A lysine stands out from a helix of the target, its charged tip on a long aliphatic stem, with two valines and a leucine close by and a short stretch of strand completing the site. The target is a stress-response A/B barrel domain-containing protein from Verrucomicrobiota, and the binder is a nanobody. Nobody has measured binding here; every structure and every effect comes from a prediction model.

The target sequence is: MKKYLLLAFTALLSSCATIAPPAKSGTVDHVVMFWQKNPGNQEDRKKITDAMDRLRVIEGVQFLDYGTAVSSDRPVVDDSFDVALLVRFTDVAALHAYEADPRHVKEVKEVLLPLTKKIQVYDFTR

The starting nanobody is: QVQLVESGGGLVQAGGSLRLSCAASGSISGALRMGWYRQAPGKQRELVAAILLGHIIDYADSVKGRFTLSRDNAKNTVYLQMNSLKPEDTAVYYCNVFDGEEYWGQGTQVTVSS

Predicted starting complex, target first:
């Protein structure tokens, strides 16, 4: 005789907190500081940050955000950059795939490098 | 500070070949952009070929299939092999490196006669 146990599946829809989940071990954060060719220019900054917004669609980007320097009198604080970018990936392979993506190459070539006089990159992992 | 010195320019007949070299005074292996631009009289400087982000090679449409960009990191040198040259390739060719800061060579003249 066949026994069928009917399990009631109760889907709990919870409103989770809006905070980002903690980064897992092995994730890579890609941090880029940009110095504009025209320092402080708001139109150029908008073009740069619009390009960064377009990069969110690239597969493997877990998190992407950007901002401007917080002014400080402390010598250890480098507040000389115009825009800081943070992008988070699952691992180094995902970072490399992102760098090679045609959409990333397009933004680097057409927007980011033409408007930037200096870039500093920091990549770190957990 | 990086200094860039181009060589290999000159006069060549249409259909001919030239190889440009750019010797850097320091390491370029980590550069964000390295390659070649050109400027013809009365025109804006334009991209010819570049290595982006250390490995992505971008060519201007007008040179694809005819020009080949390469590098030798041990010699801190970037090369542009130019085949099937046309009169419209006549320009001053500039080496360019961006490595957090931007560097330009002095330029080398390429003249392609018909």
């Amino acid at each position: 005789m066949k026994k069928y146990l009917l399990l009631a599946f109760t889907a709990l829809l919870s409103s989770c907190a809006t905070i980002a989940p903690p980064a897992k071990s092995g994730t890579v954060d890609h941090v880029v500081m940009f110095w504009q060719k025209n320092p402080g220019n708001q139109e150029d900054r908008k073009k740069i940050t619009d390009a960064m917004d377009r990069l969110r669609v690239i597969e493997g980007v877990q998190f992407l955000d950007y901002g401007t320097a917080v002014s400080s009198d402390r010598p250890v604080v480098d507040d000389s950059f115009d825009v800081a970018l943070l992008v988070r990936f699952t691992d180094v392979a995902a970072l490399h795939a992102y760098e090679a993506d045609p959409r990333h190459v397009k933004e680097v070539k057409e927007v980011l490098l033409p408007l930037t006089k200096k870039i500093q990159v920091y990549d770190f992992t957990r | 500070q990086v200094q860039l010195v181009e060589s290999g320019g000159g006069l060549v007949q249409a259909g001919g070949s030239l190889r440009l070299s750019c010797a850097a005074s320091g390491s370029i292996s980590g550069a964000l952009r390295m390659g070649w631009y050109r400027q013809a009289p009365g025109k804006q400087r334009e991209l010819v070929a570049a290595i982006l982000l250390g490995h992505i090679i971008d060519y201007a449409d007008s040179v694809k299939g005819r020009f080949t960009l390469s590098r030798d990191n041990a010699k801190n040198t970037v090369y542009l092999q130019m085949n099937s040259l046309k009169p419209e390739d006549t320009a001053v060719y500039y080496c360019n490196v961006f490595d957090g800061e931007e560097y330009w060579g002095q330029g080398t003249q390429v003249t392609v006669s018909s």

Residues are numbered sequentially along each chain, not by an antibody scheme. In the starting model, the nanobody's CDR2 lies along the helical part of the site. Its L52 and D58 meet that lysine, target K109, while its L53, H55 and I56 rest on target V108, E99 and V105, respectively. At the strand, L32 of CDR1 contacts target I119, and F98 of CDR3 contacts target K117. Each round is compared with the baseline, the best design up to that point.

Round 1 changes D to Q at position 58, and the variant is a poorer predicted binder. The aspartate lies against target K109 and forms a salt bridge with it. Glutamine is longer and neutral, and with it the model no longer places the nanobody reliably.

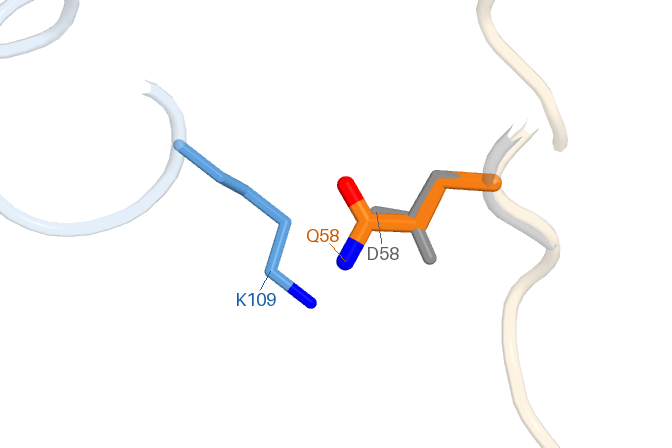
D to Q at position 58 beside target K109, overlaid on the earlier pose, with the old side chain gray, the new one orange and the target's residues blue. In every panel, a dashed line is a polar contact in that particular model; a bond that most other predictions lack is treated as absent in the text.

In round 2, D to N at position 58 is predicted to destabilize the complex. Again no trustworthy binding mode emerges. Asparagine has almost the shape of aspartate, so the likely loss is the negative charge facing target K109.

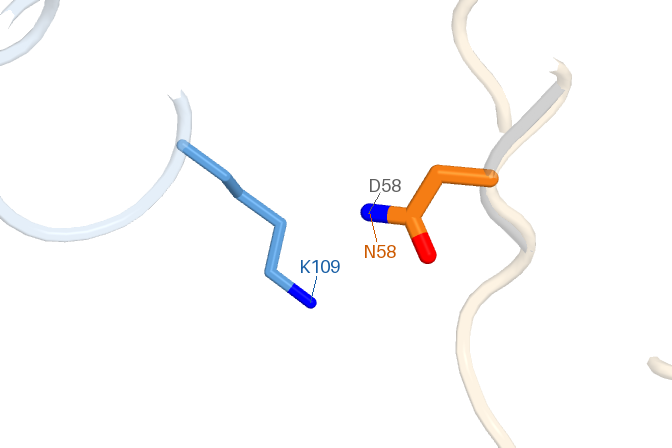
D to N at position 58, overlaid on the earlier pose, with target K109.

Round 3 tries D to S at position 58, which gives a poorer predicted binder. A short hydroxyl side chain cannot replace an ion pair with target K109, and the nanobody's placement is uncertain. The starting design remains the baseline.

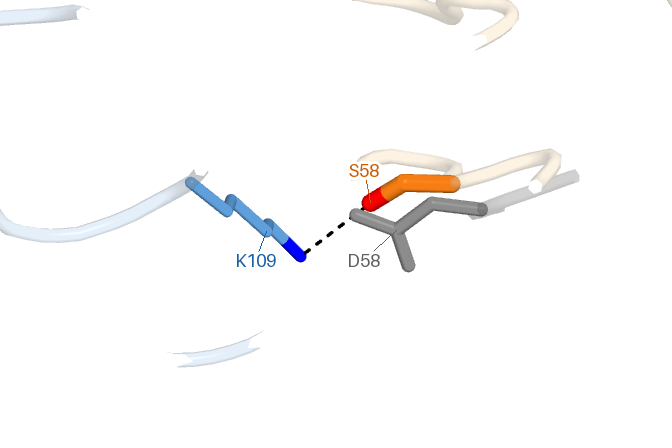
D to S at position 58, with target K109.

Round 4 combines L to A at position 52 with H to F at position 55, and predicted binding is about unchanged. The alanine gives up target K109 and only grazes L113, while the phenylalanine keeps target E99 and adds H104. The nanobody shifts, bringing its L53 onto target L113 and its I56 onto V108 and K109. Gains and losses may cancel, and neither substitution is kept.

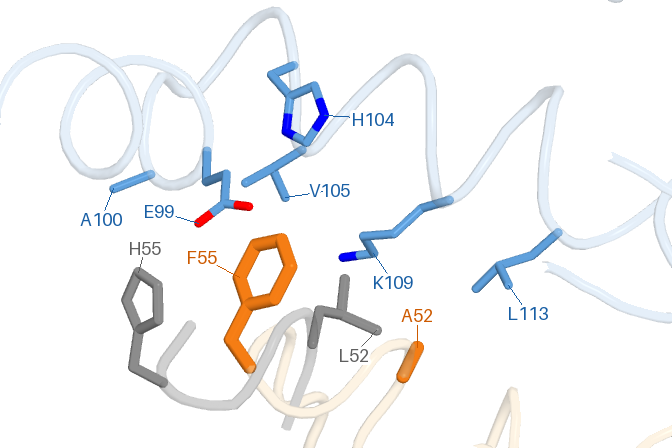
L to A at position 52 and H to F at position 55, with target E99, H104, K109 and L113.

Round 5 pairs R to Y at position 33 with D to E at position 58; together they are predicted to destabilize the complex. The CDR1 arginine only brushes target L113, whereas the aspartate holds the salt bridge to K109. Glutamate preserves the charge, yet the variant has no dependable docked arrangement, and the blame cannot be assigned to either substitution.

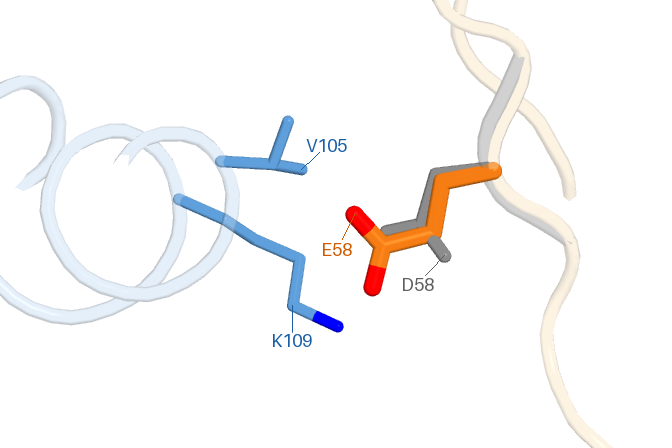
D to E at position 58, overlaid on the earlier pose, with target V105 and K109.

In round 6, R to L at position 33 and F to H at position 98 leave predicted stability much as it is. The leucine settles on target L113 more fully than the arginine does. In CDR3, the histidine loses the phenylalanine's contact with target K117 and merely skims K37, L113 and T116. This looks like one contact traded for another, and the baseline stands.

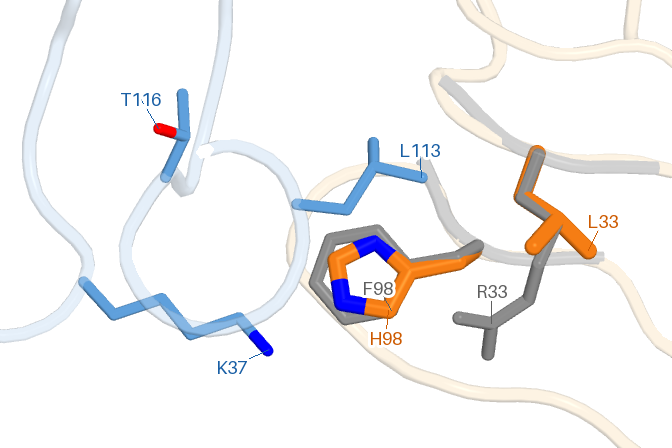
R to L at position 33 and F to H at position 98, with the old binder overlaid on the new pose, near target K37, L113 and T116.

Round 7 changes L to Y at position 32, and the result is a far better predicted binder. Where the leucine reaches only target I119, the tyrosine spreads across L113, K118 and I119 and makes a hydrogen bond to the I119 backbone. A broad ring with a polar tip plausibly suits a spot where aliphatic side chains lie beside accessible main chain. This design becomes the baseline.

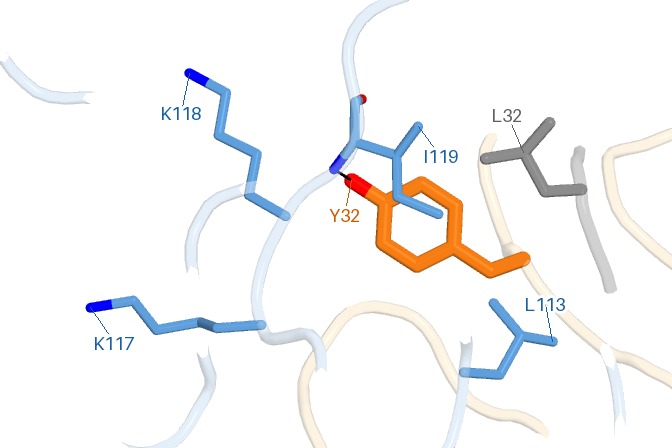
L to Y at position 32, with target L113, K117, K118 and I119.

In round 8, L to Y at position 52 is predicted to stabilize the complex. In the current baseline, the leucine makes only glancing contact with target V105, V108, K109 and L113. Tyrosine lies firmly against V105, K109 and L113, probably because its ring can cover the lysine's stem together with its nonpolar neighbors.

The nanobody also moves. Its Y32 gains target V108, its R33 gains L113 and its L53 gains V105, while its H55 leaves target E99. Y32 loses both target K118 and the hydrogen bond to I119, so that bond appears dispensable in this pose. Both tyrosines are carried forward.

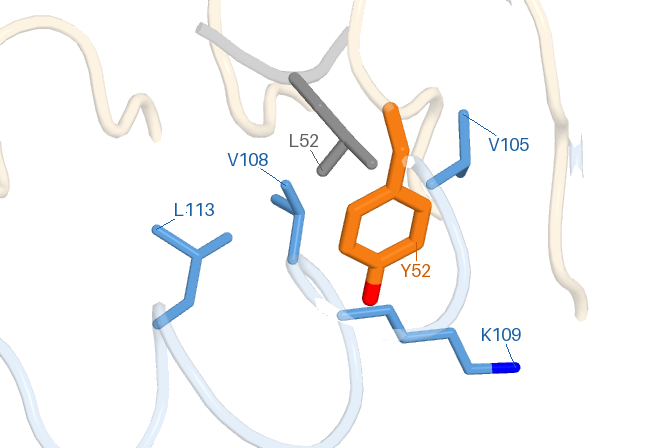
L to Y at position 52, with target V105, V108, K109 and L113.

Round 9 changes E to D at position 101 in CDR3, with no appreciable effect on predicted binding. Either acid leans on target K118, so the shorter reach seems sufficient. Binder Y52 slips off target V105 at no evident cost, and the baseline keeps its glutamate.

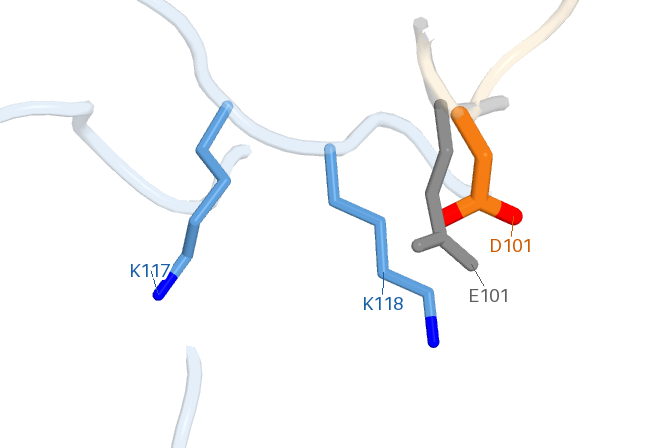
E to D at position 101, with target K117 and K118.

With E to P at position 101, round 10 yields a poorer predicted binder. Proline loses target K118 and scarcely reaches I119. Binder Y52 again leaves target V105, but the aspartate variant tolerates that. The likelier causes are the missing acidic side chain beside the lysine, or proline's constraint on the CDR3 backbone.

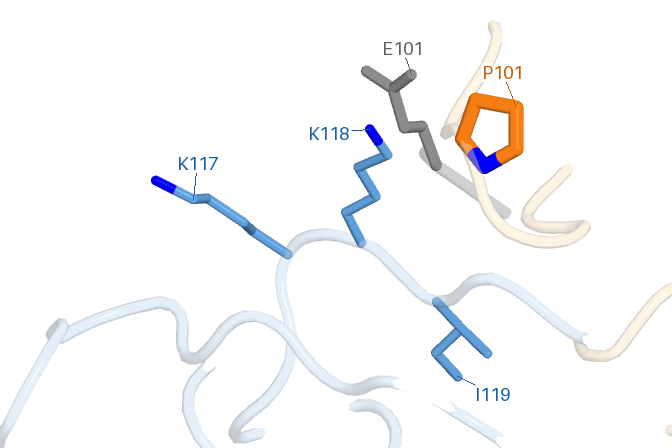
E to P at position 101, with target K117, K118 and I119.

Round 11 brings H to I at position 55 and D to L at position 99, a pair predicted to stabilize the complex. The histidine now sits on target A100, and isoleucine covers both A100 and V105, a reasonable match for two small nonpolar residues. Binder Y52 gives up V105. Position 99, in the nanobody's CDR3, has no persistent target contact before or after, though it could act through the loop's conformation. Neither substitution can claim the gain alone, and both enter the baseline.

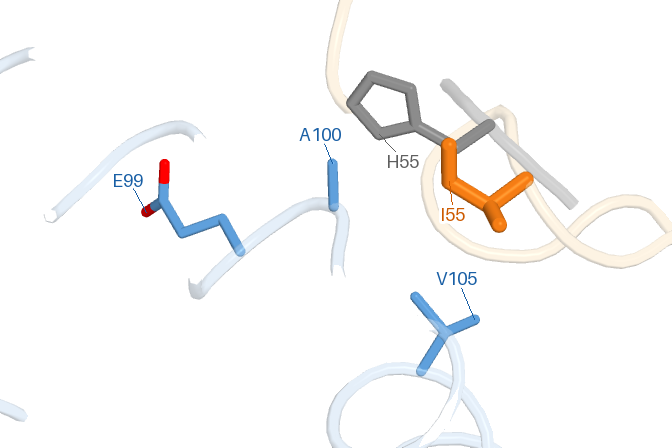
H to I at position 55, with target E99, A100 and V105.

Round 12 makes L to I at position 53 and D to L at position 58, producing a far poorer predicted binder. Binder L58 still touches target K109 but cannot form the salt bridge. Binder I53 keeps target V108 and exchanges V105 for E99. Elsewhere, the nanobody's Y32 loses target V108 and its I55 loses V105, although its F98 picks up K118. The lost charge fits the earlier results at position 58, but branching close to the backbone at position 53 may also contribute.

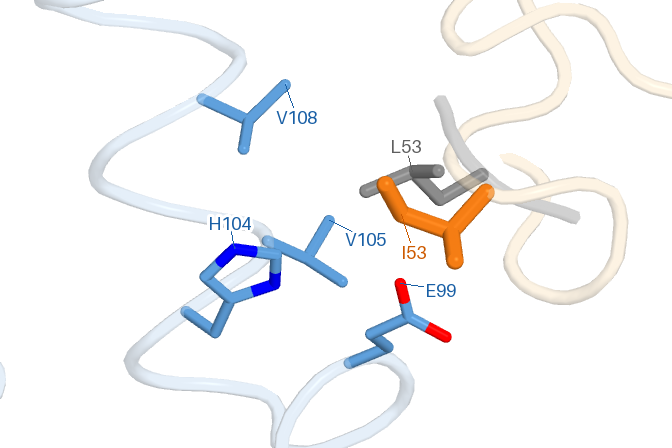
L to I at position 53, with target E99, H104, V105 and V108.

In round 13, I to V at position 55 gives neither a better nor a poorer predicted binder. Valine is one carbon smaller and still reaches target A100 and V105, so that carbon seems to add little. Isoleucine stays.

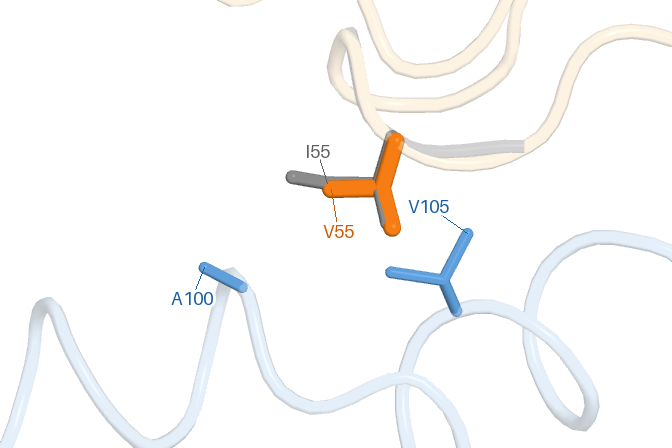
I to V at position 55, with target A100 and V105.

Round 14 makes D to E at position 58 on its own, and predicted stability holds level. The salt bridge to target K109 survives, presumably because a flexible lysine can accommodate either length of acid. That casts suspicion on the tyrosine at position 33 in round 5, although the baseline has changed since then. Aspartate is retained.

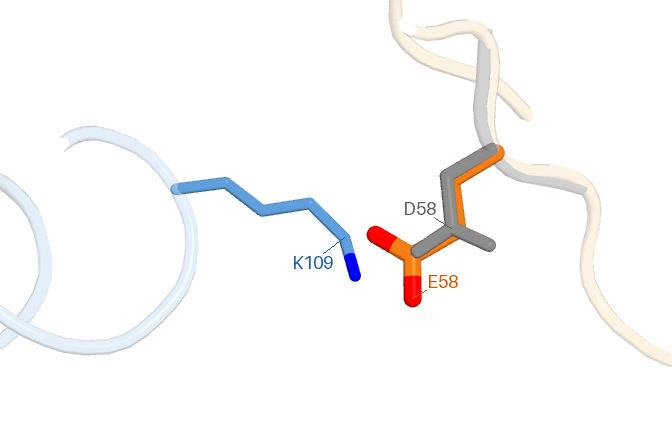
D to E at position 58, with target K109.

Round 15 changes I to D at position 55, and predicted binding stays about the same. Aspartate lets go of target A100 and V105 and finds no lasting partner, while its neighbors rearrange. Binder Y52 swaps target L113 for V105, binder L53 moves from target V105 and V108 to E99, and binder I56 gains target P102. These contacts may compensate, so a nonpolar residue at position 55 appears optional. The baseline is unchanged.

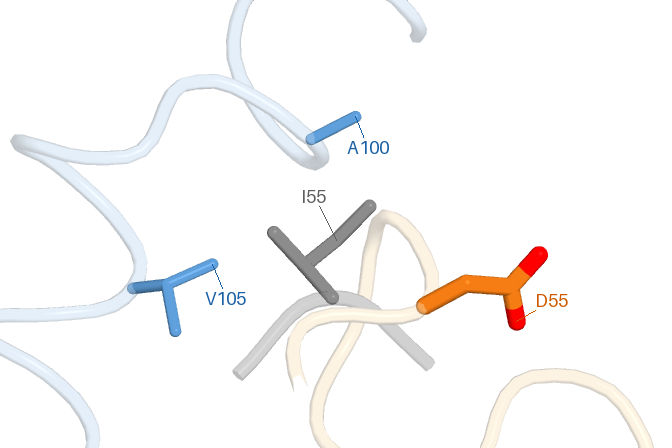
I to D at position 55, with target A100 and V105.

In round 16, Y to G at position 52 is predicted to destabilize the complex severely. Without a side chain, the position loses target K109 and L113. The effect spreads, as binder Y32 comes off target V108 and binder I55 off A100 and V105. This suggests that the ring helps seat both CDR1 and CDR2 in this pose.

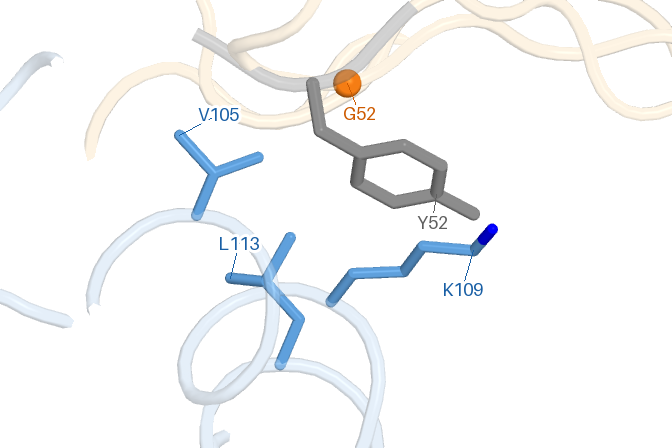
Y to G at position 52, with target V105, K109 and L113.

Round 17 tries Y to D at position 52, and this is a much poorer predicted binder. The aspartate touches target K109 without forming a salt bridge, and it does not reach L113. Binder Y32 loses target V108 and binder I55 loses V105. New contacts in CDR3, F98 against target T116 and a salt bridge from binder E102 to target K37, do not make up the difference. A small carboxylate is probably a poor cover for this largely nonpolar patch, even with a lysine nearby.

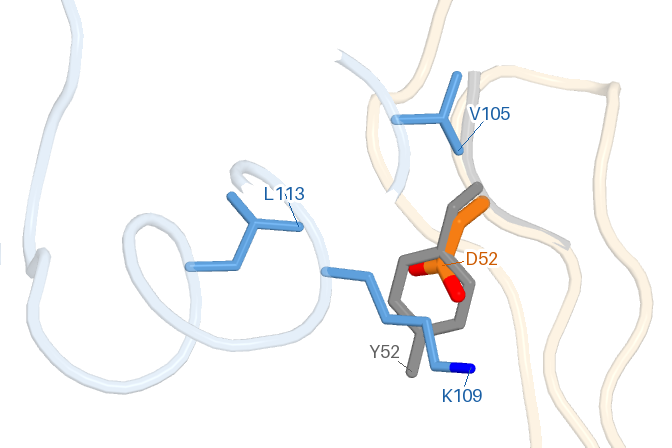
Y to D at position 52, with target V105, K109 and L113.

The best design overall is the one from round 11, a far better predicted binder than the start, with a confidently modelled interface. It carries L to Y at position 32, L to Y at position 52, H to I at position 55 and D to L at position 99.

Its sequence is: QVQLVESGGGLVQAGGSLRLSCAASGSISGAYRMGWYRQAPGKQRELVAAIYLGIIIDYADSVKGRFTLSRDNAKNTVYLQMNSLKPEDTAVYYCNVFLGEEYWGQGTQVTVSS

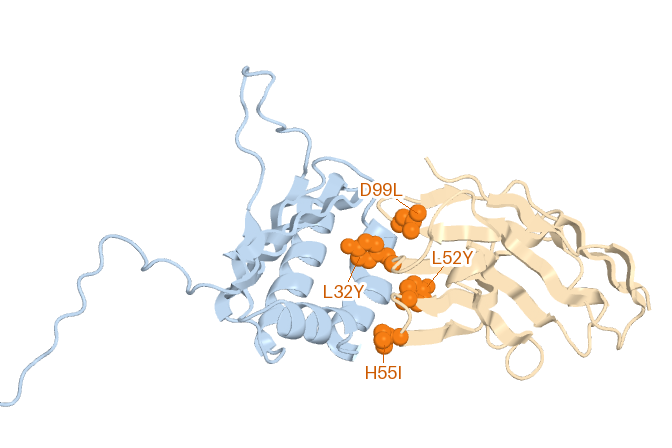
The whole final complex, with the target pale blue, the binder pale orange and the side chains that differ from the start as orange spheres.

For this target, the predictions favor broad aromatic cover of the nonpolar surface between helix and strand, with an acid beside it. Tyrosine at binder position 32 lies on target V108, L113 and I119, and tyrosine at position 52 lies on K109 and L113. Each improves predicted binding as a single substitution. Position 58 is best given a carboxylate to pair with target K109, and in the final design aspartate and glutamate serve about equally.

Around that core, the nanobody's L53 and I56 cover the target's helical valines, and its R33 rests on L113. CDR3 follows the strand, with F98 on target L113, K117 and I119, and a main-chain hydrogen bond from binder G100 to target I119. Position 101 accepts either acid against target K118. Position 55 is permissive, taking isoleucine, valine or even aspartate, while the contribution of binder L99 remains unresolved. The predictions argue against a neutral residue at position 58, glycine or aspartate in place of the ring at position 52, and proline at position 101.